Designing a nanobody against a Methylobacterium Rap1a/Tai family immunity protein

The nanobody covers a largely helical surface of this Rap1a/Tai family immunity protein, where exposed hydrophobic side chains lie among polar and charged ones. No measurements enter this account: every structure and every outcome is computed.

Target sequence: MSWCRLHARPLRAAFGGMLLLGMLSVPVQAAPEGETSADIIEGCNQFIKFSRKGTPPRDADKLRRVGECIGAVRTTLAFVVRDDAVCPPPHAKLVDAAIIFSLHILQHPEELRENYVVVIQSALVGAWPCRPSKSL

Starting nanobody: EVQLVESGGGLVQAGESLRLSCAASGSLSDVLAMGWYRQPPGKQREGVAAIFSNGLKLYAESVKGRFAISKANAKNTVYLQMNSLRPEDTAVYYCKVVELEADYWGQGTQVTVSS

Computed backbone of the complex, before any changes:
């Protein structure tokens, strides 16, 4: 599992041949295609919408985008809760995490261009911080 | 170089309406979102409404049902219709445009709602 080890965002041109430009540079290990917050946010708003109405969308594309949001939010939440980075309240629902993500994007719209996992993590940490130990 | 110019602010009484406009001077490319942000006196700037390139709209809970965001793509202009204004809506309102590689802020327009 060496990708965690100094996968360093850019391999840094320190080793890439910048001369031929790119090749230069770094064979970029991009995040999976279409994995920005912009790619996920529409599905999350559809998820929030149908959760409030109680009726799922009939359109297959909308259903797929809802599934992408649910998967993105659920998986991210599971990791950050396991790592004690996020402490949801006892009655929290998955749709609450989607709402938190959408409201975070409203406050930070420049993050539409960023990776959705990073952004959802940031939103959840901000909304559901863990408190220090209560020892007295 | 893109410049954002807000207009439509002013002084109004509670219950009245205002319409803000924000026009971009210069070339925009790859716009992801346009939105309105406000800074009430003595408070931090907060998001009010945003409209995404695909037409998706987001609103702060405090303005849902009263404010409406829209855009005119051909003019690179975003609007904020503000109805049923309250004294707590008093703030400097800023326009923001988010592109793939850059953000732009307007200079702000004052909205004052008297009781």
């Amino acid at each position: 599992m060496s990708w965690c080890r100094l996968h360093a965002r850019p391999l840094r041109a320190a080793f890439g041949g910048m001369l031929l430009l790119g090749m230069l540079s770094v064979p970029v290990q991009a995040a999976p295609e279409g994995e920005t917050s912009a790619d996920i946010i529409e599905g999350c708003n559809q998820f929030i919408k149908f959760s409030r109405k109680g009726t799922p969308p009939r359109d297959a594309d909308k259903l797929r985008r809802v599934g992408e949001c649910i998967g993105a939010v659920r998986t991210t939440l599971a990791f950050v809760v396991r790592d004690d980075a996020v402490c949801p309240p006892p009655h929290a629902k998955l749709v609450d995490a989607a709402i938190i993500f959408s409201l975070h994007i409203l406050q930070h719209p420049e993050e539409l261009r960023e990776n959705y996992v990073v952004v959802i993590q940031s939103a959840l940490v901000g909304a559901w911080p863990c408190r220090p130990s209560k020892s007295l | 170089e893109v410049q954002l110019v807000e207009s439509g602010g002013g002084l109004v009484q509670a219950g009245e309406s205002l319409r803000l406009s924000c026009a971009a001077s210069g070339s925009l490319s790859d716009v992801l979102a346009m939105g309105w942000y406000r800074q009430p006196p003595g408070k931090q700037r907060e998001g009010v409404a945003a409209i995404f390139s695909n037409g998706l709209k987001l609103y702060a809970e405090s303005v849902k049902g009263r404010f409406a965001i829209s855009k005119a793509n051909a003019k690179n202009t975003v609007y904020l219709q503000m109805n049923s204004l309250r004294p707590e809506d008093t703030a400097v309102y800023y326009c923001k445009v988010v592109e793939l590689e850059a953000d732009y802020w307007g200079q702000g327009t004052q909205v004052t709602v008297s009781s």

Residues are numbered sequentially along each chain, without an antibody numbering scheme. At the start, CDR2 lies against the target's I41, E42, N45, S102, I105, L106 and L112, while CDR3 meets the target's P109, E110 and R113. Every replacement is made in the binder, and each round is compared with the baseline, the best design up to that point.

Round 1. In CDR2, L56 rests against the target's I41 and N45. What does L56→S do?

Prediction: The replacement is favored by the calculation and enters the baseline. Serine stays against N45 and hydrogen-bonds to it, while the binder's S53 and N54 gain hydrogen bonds to target E42. A small polar side chain probably suits the amide of N45 and lets the loop settle closer.

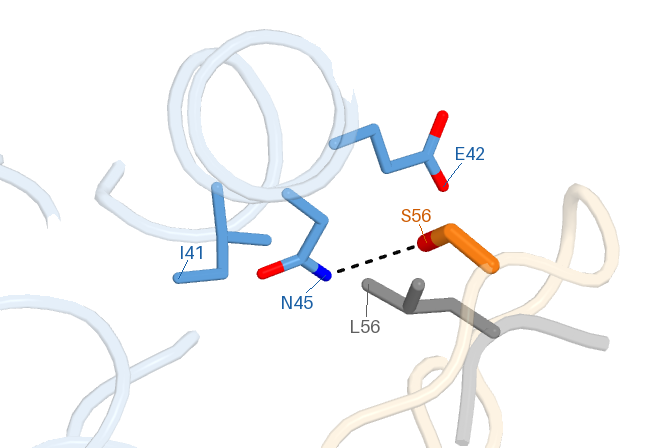
L56→S beside target I41, E42 and N45, with the old side chain gray, the new one orange and target residues blue. Throughout, dashed lines are the polar contacts of just the one model drawn; some don't hold up in repeat predictions, and the text doesn't count them.

Round 2. Y59 in CDR2 only grazes target L103 and L106, and L100 in CDR3 only grazes target R113. How does Y59→D + L100→I fare?

Prediction: Binding is expected to stay about the same, so the baseline stands. D59 remains peripheral, and the backbone of I100 hydrogen-bonds to R113, but the binder's S53 and N54 give up hydrogen bonds to target E42. Gain and loss may cancel.

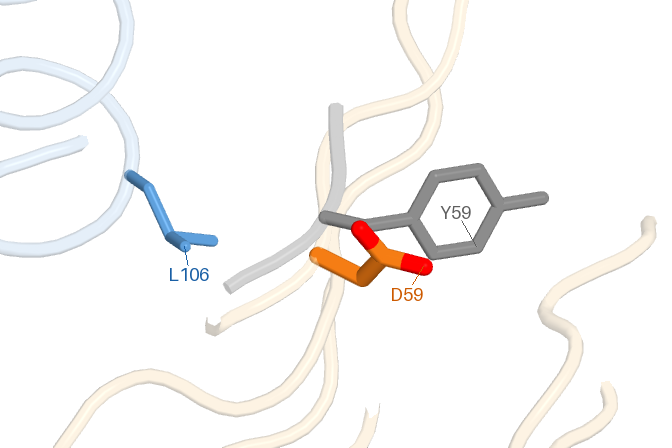
Y59→D with target L106.

Round 3. L58 in CDR2 touches target N45 and S102, and the backbone of E99 in CDR3 hydrogen-bonds to target R113. What follows from L58→I + E99→Q?

Prediction: The pair is predicted to strengthen binding, and both are carried forward. I58 also reaches target L106, and Q99 keeps the backbone bond. Around target E42, the binder's F52 and S53 gain contact while N54 loses a hydrogen bond; binder V98 now meets target L112. Better hydrophobic packing could explain the gain, as could removing a negative charge from a loop near target E110, and the two cannot be separated.

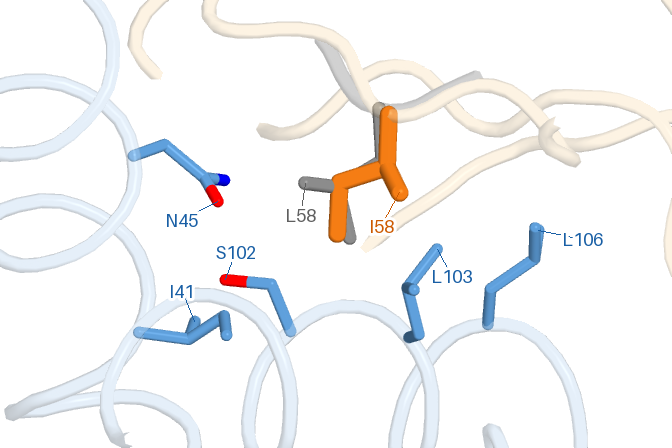
L58→I among target I41, N45, S102, L103 and L106.

Round 4. K96 in CDR3 lies against target P109 and forms a salt bridge with target E110. What is the effect of K96→F?

Prediction: The calculation disfavors it. Phenylalanine still touches P109, but the salt bridge goes, as does the hydrogen bond from binder Y37 to the backbone of target L106. The ring may disturb its neighbors without making up for the lost charge pair.

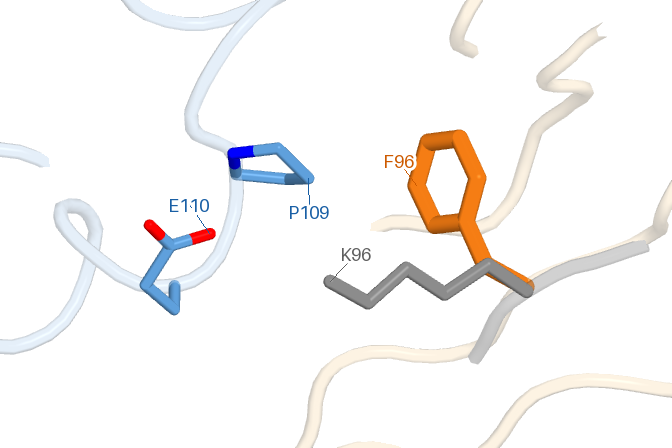
K96→F beside target P109 and E110.

Round 5. S56 sits against target N45 and hydrogen-bonds to it. How does S56→E compare?

Prediction: Weaker binding is predicted, and serine stays. Glutamate gains a hydrogen bond to target Q46 and a salt bridge with target K49, but no longer hydrogen-bonds to N45. The binder's F52 and S53 lose contact with target E42, and its V98 with target L112. Reaching new partners seems to cost the loop its seating.

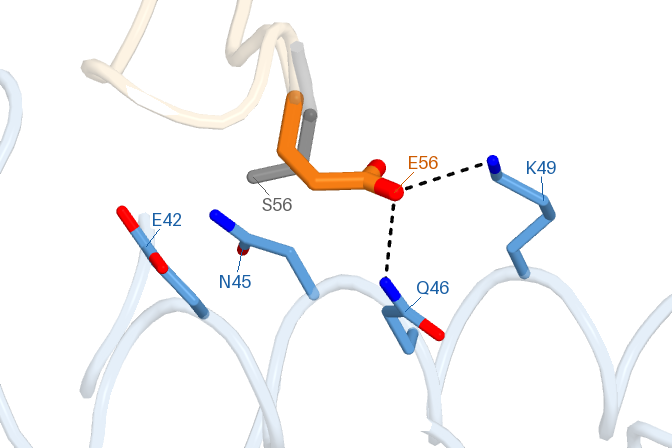
S56→E with target E42, N45, Q46 and K49.

Round 6. D103 in CDR3 forms a salt bridge with target R113, yet sits near the like charge of target E110. What happens with D103→T?

Prediction: It is strongly disfavored by the calculation and is dropped. Threonine removes the repulsion but offers R113 only a hydrogen bond. Farther off, the binder's F52, S53 and N54 lose contacts with target E42, suggesting that in this baseline the change shifts the whole pose.

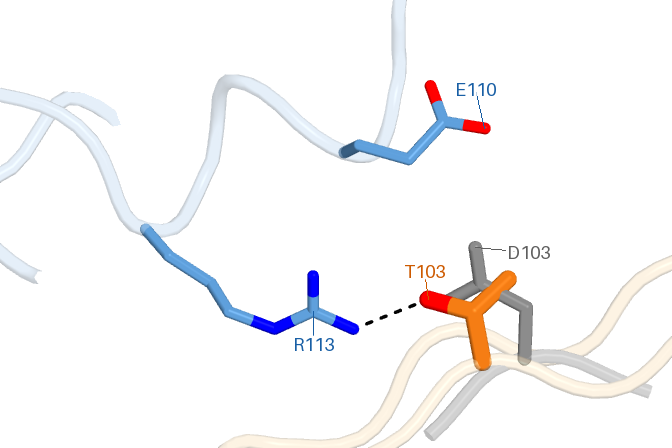
D103→T with target E110 and R113.

Round 7. S56 hydrogen-bonds to target N45, and I58 lies against target N45, S102 and L106. What comes of S56→W + I58→P?

Prediction: This pair is predicted to weaken binding greatly and is set aside. The complex cannot be modelled with confidence, so no new contacts can be described. Tryptophan may crowd the site and proline may distort the backbone, but this round cannot divide the blame.

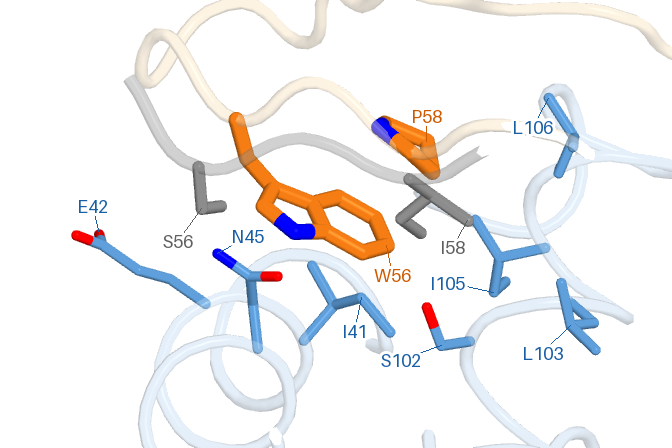
S56→W + I58→P with target I41, E42, N45, S102, I105 and L106.

Round 8. F52 in CDR2 nestles among target I41, E42, I105 and L112. What does F52→Y change?

Prediction: Tyrosine is disfavored by the calculation, so phenylalanine remains. The ring keeps its hydrophobic partners but loses E42. The added hydroxyl finds no hydrogen bond with the target and is probably awkward in this mostly nonpolar spot.

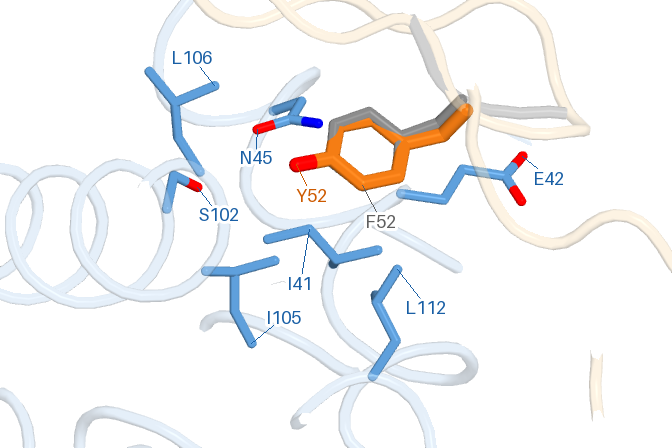
F52→Y among target I41, E42, I105 and L112.

Round 9. L100 makes only glancing contact with target R113. What is expected of L100→K?

Prediction: Modelled binding strengthens, and K100 joins the baseline. Lysine is just as loosely associated with R113, so the contacts do not explain the gain.

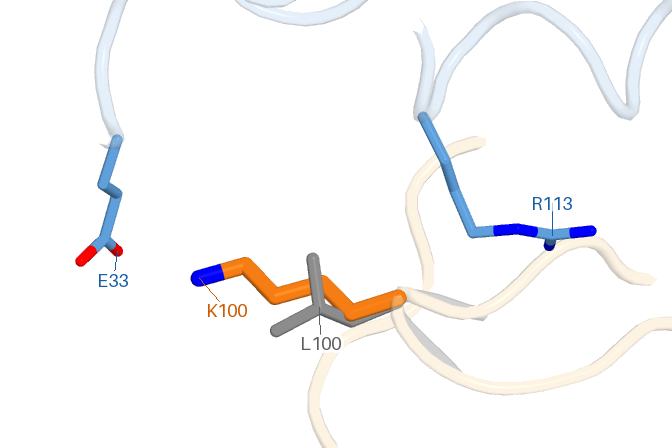
L100→K with target E33 and R113.

Round 10. The side chain of S56 supplies a hydrogen bond to target N45. Where does S56→G lead?

Prediction: The calculation strongly disfavors glycine, and the baseline is kept. G56 hardly reaches N45, and binder I58 loses it too, although binder N54 regains a hydrogen bond to target E42. Smallness alone appears insufficient: the serine hydroxyl probably anchors the loop, which glycine may also make more flexible.

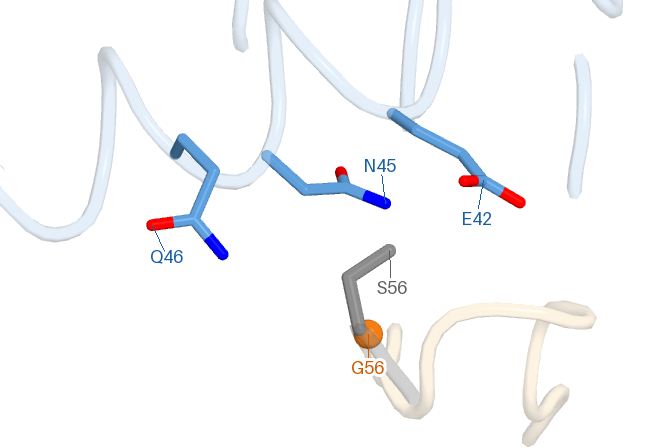
S56→G with target E42, N45 and Q46.

Round 11. A50 in CDR2 scarcely reaches target L106, and K96 in this baseline rests against target P109. How does A50→M + K96→G turn out?

Prediction: Together they are predicted to strengthen binding, and both are kept. Methionine spreads across target L106, P109 and L112, while G96 makes no lasting contact. Binder Y37 gains packing against L106 and binder W105 against P109, though F52 leaves target I105 and S53 loses its side-chain bond to target E42. Methionine plausibly fills a hydrophobic gap while glycine makes room, but neither is tested alone. The lysine at 96 is evidently dispensable in this setting.

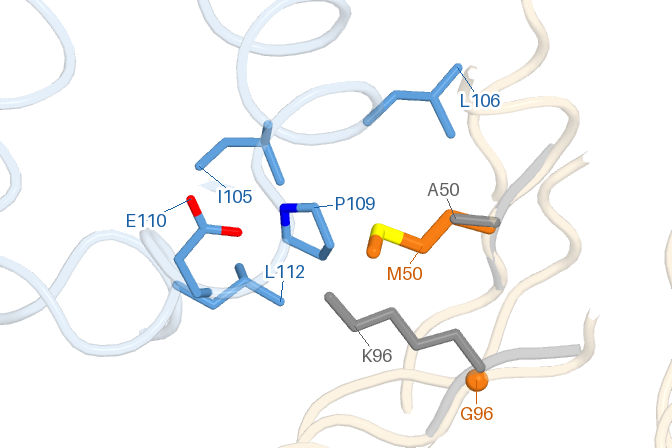
A50→M + K96→G with target I105, L106, P109, E110 and L112.

Round 12. I58 now contacts target I41, N45, S102 and L106. What does I58→P do by itself?

Prediction: It is disfavored by the calculation and goes no further. Proline retains only N45. Binder M50 gains target I105 but leaves P109, and binder Y37 loses its packing against L106. Proline probably lacks the reach to cover this patch.

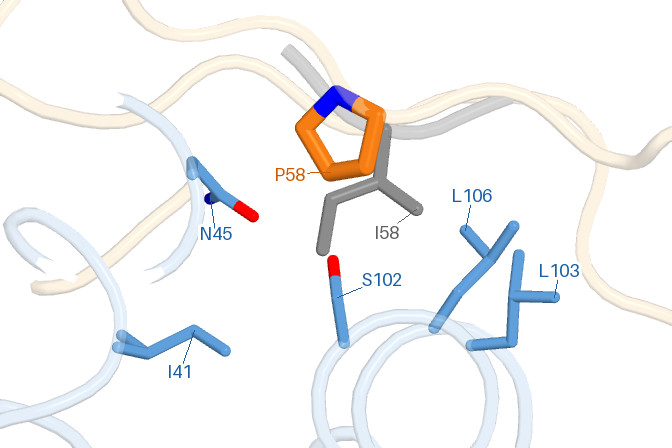
I58→P among target I41, N45, S102, L103 and L106.

Round 13. S53 in CDR2 hydrogen-bonds to target E42 through its backbone. What is the result of S53→Y?

Prediction: The calculation has no real preference, so serine stays. Tyrosine makes the same backbone bond and adds nothing, which suggests that the side chain matters little here.

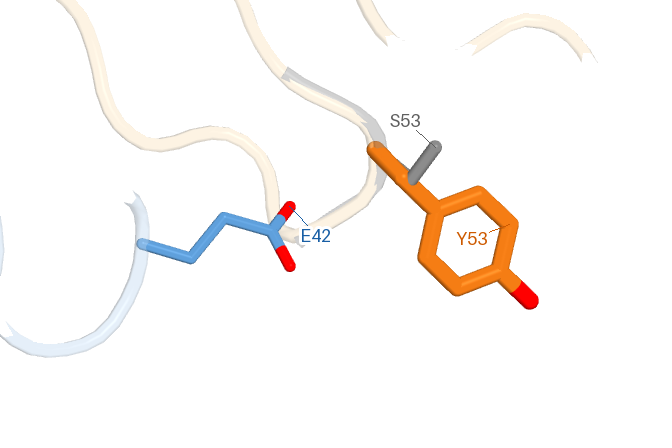
S53→Y beside target E42.

Round 14. D103 still pairs with target R113 and lies near target E110. How does D103→T fare in the present baseline?

Prediction: Computed binding is essentially unchanged, and aspartate is retained. Threonine again trades the salt bridge for a hydrogen bond, but unlike in round 6, the CDR2 contacts with target E42 survive. The replacements adopted since then may steady the pose, so a residue's value can depend on the rest of the design.

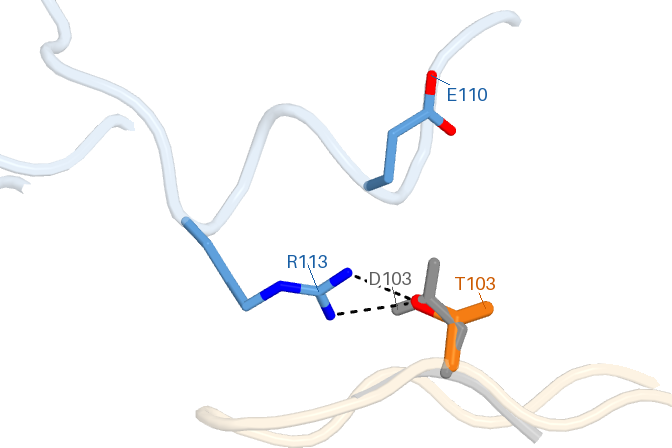
D103→T with target E110 and R113.

Round 15. L32 in CDR1 touches target A38 and L112, and I58 spans target I41, N45, S102 and L106. What about L32→W + I58→D?

Prediction: The combination is predicted to weaken binding and is not adopted. W32 keeps the leucine's partners and adds target R113, and binder S53 regains a hydrogen bond to target E42. D58 hydrogen-bonds to S102 but abandons the packing. A charge beside hydrophobic residues is a likely cost, although tryptophan's share is unknown.

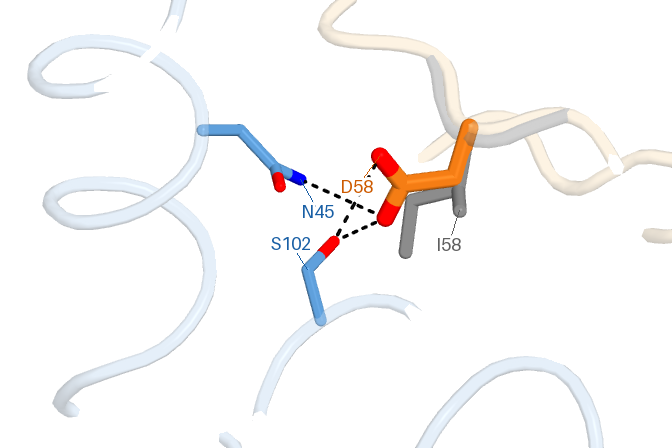
I58→D with target N45 and S102, the old binder laid onto the new pose.

Round 16. S56 remains hydrogen-bonded to target N45. What does S56→R bring?

Prediction: A large loss of binding is predicted, leaving the baseline as it was. Arginine gives up N45 and comes near the positive charge of target K49. The binder's F52 and S53 lose target E42, and its Y37 loses packing against target L106. Bulk and repulsion probably both contribute.

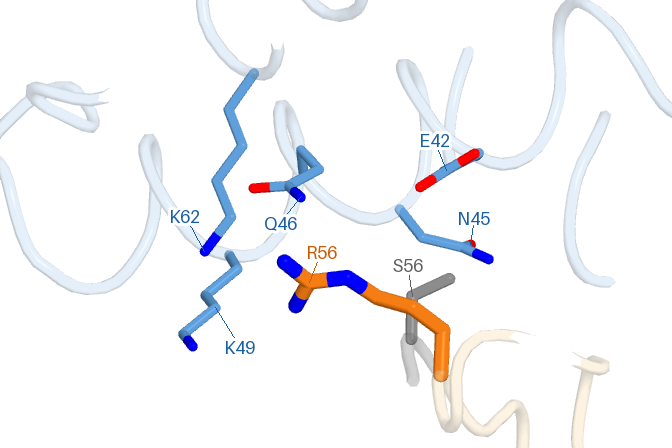
S56→R with target E42, N45, Q46, K49 and K62.

Round 17. S56 meets target N45 with a short, neutral, polar side chain. How does S56→N compare?

Prediction: The calculation disfavors asparagine, and serine is kept. N56 touches N45 but hydrogen-bonds to target Q46 instead, and the binder's F52, S53 and N54 lose contacts with target E42. Even a modestly larger polar group seems to displace the loop.

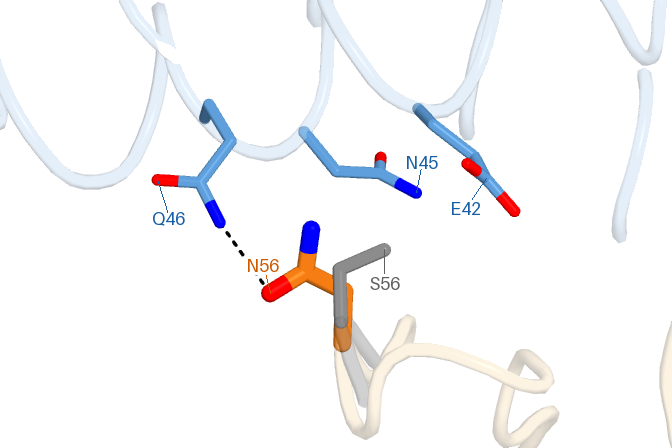
S56→N with target E42, N45 and Q46.

The best design is the baseline from round 11, carrying A50→M + L56→S + L58→I + K96→G + E99→Q + L100→K. The calculation favors it by a wide margin over the starting nanobody and models its interface with confidence.

Final nanobody: EVQLVESGGGLVQAGESLRLSCAASGSLSDVLAMGWYRQPPGKQREGVAMIFSNGSKIYAESVKGRFAISKANAKNTVYLQMNSLRPEDTAVYYCGVVQKEADYWGQGTQVTVSS

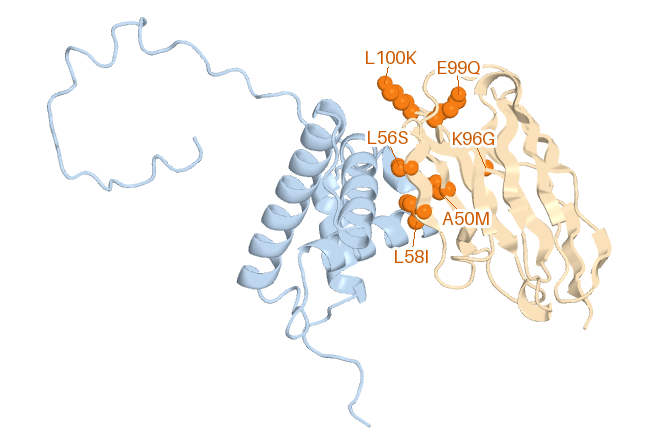
The final complex, with the target pale blue, the binder pale orange and side chains that differ from the start as orange spheres.

The predictions favor a binder that covers the target's I41, L106, P109 and L112 with well-fitted hydrophobic side chains. The binder's F52 and I58 serve this role, along with L32, Y37, V98, W105 and M50, the last tested only together with G96. Polar contacts frame that patch. Serine at binder position 56, preferred over every alternative tried, bonds to target N45, while the backbone at 53 and 54 holds target E42. Binder Y37 and G47 bond to target L106 and Q107. Target R113 pairs with the backbone of binder Q99 and with D103, which is the safer choice although threonine is tolerated in the final setting. Lysine is favored at binder position 100 for reasons that remain unclear.

On the binder, the predictions argue against glycine or larger side chains at 56, tyrosine at 52, phenylalanine at 96, and proline or probably aspartate at 58. A new hydrogen bond or salt bridge is not expected to help if it unseats CDR2 from the target's E42 and N45.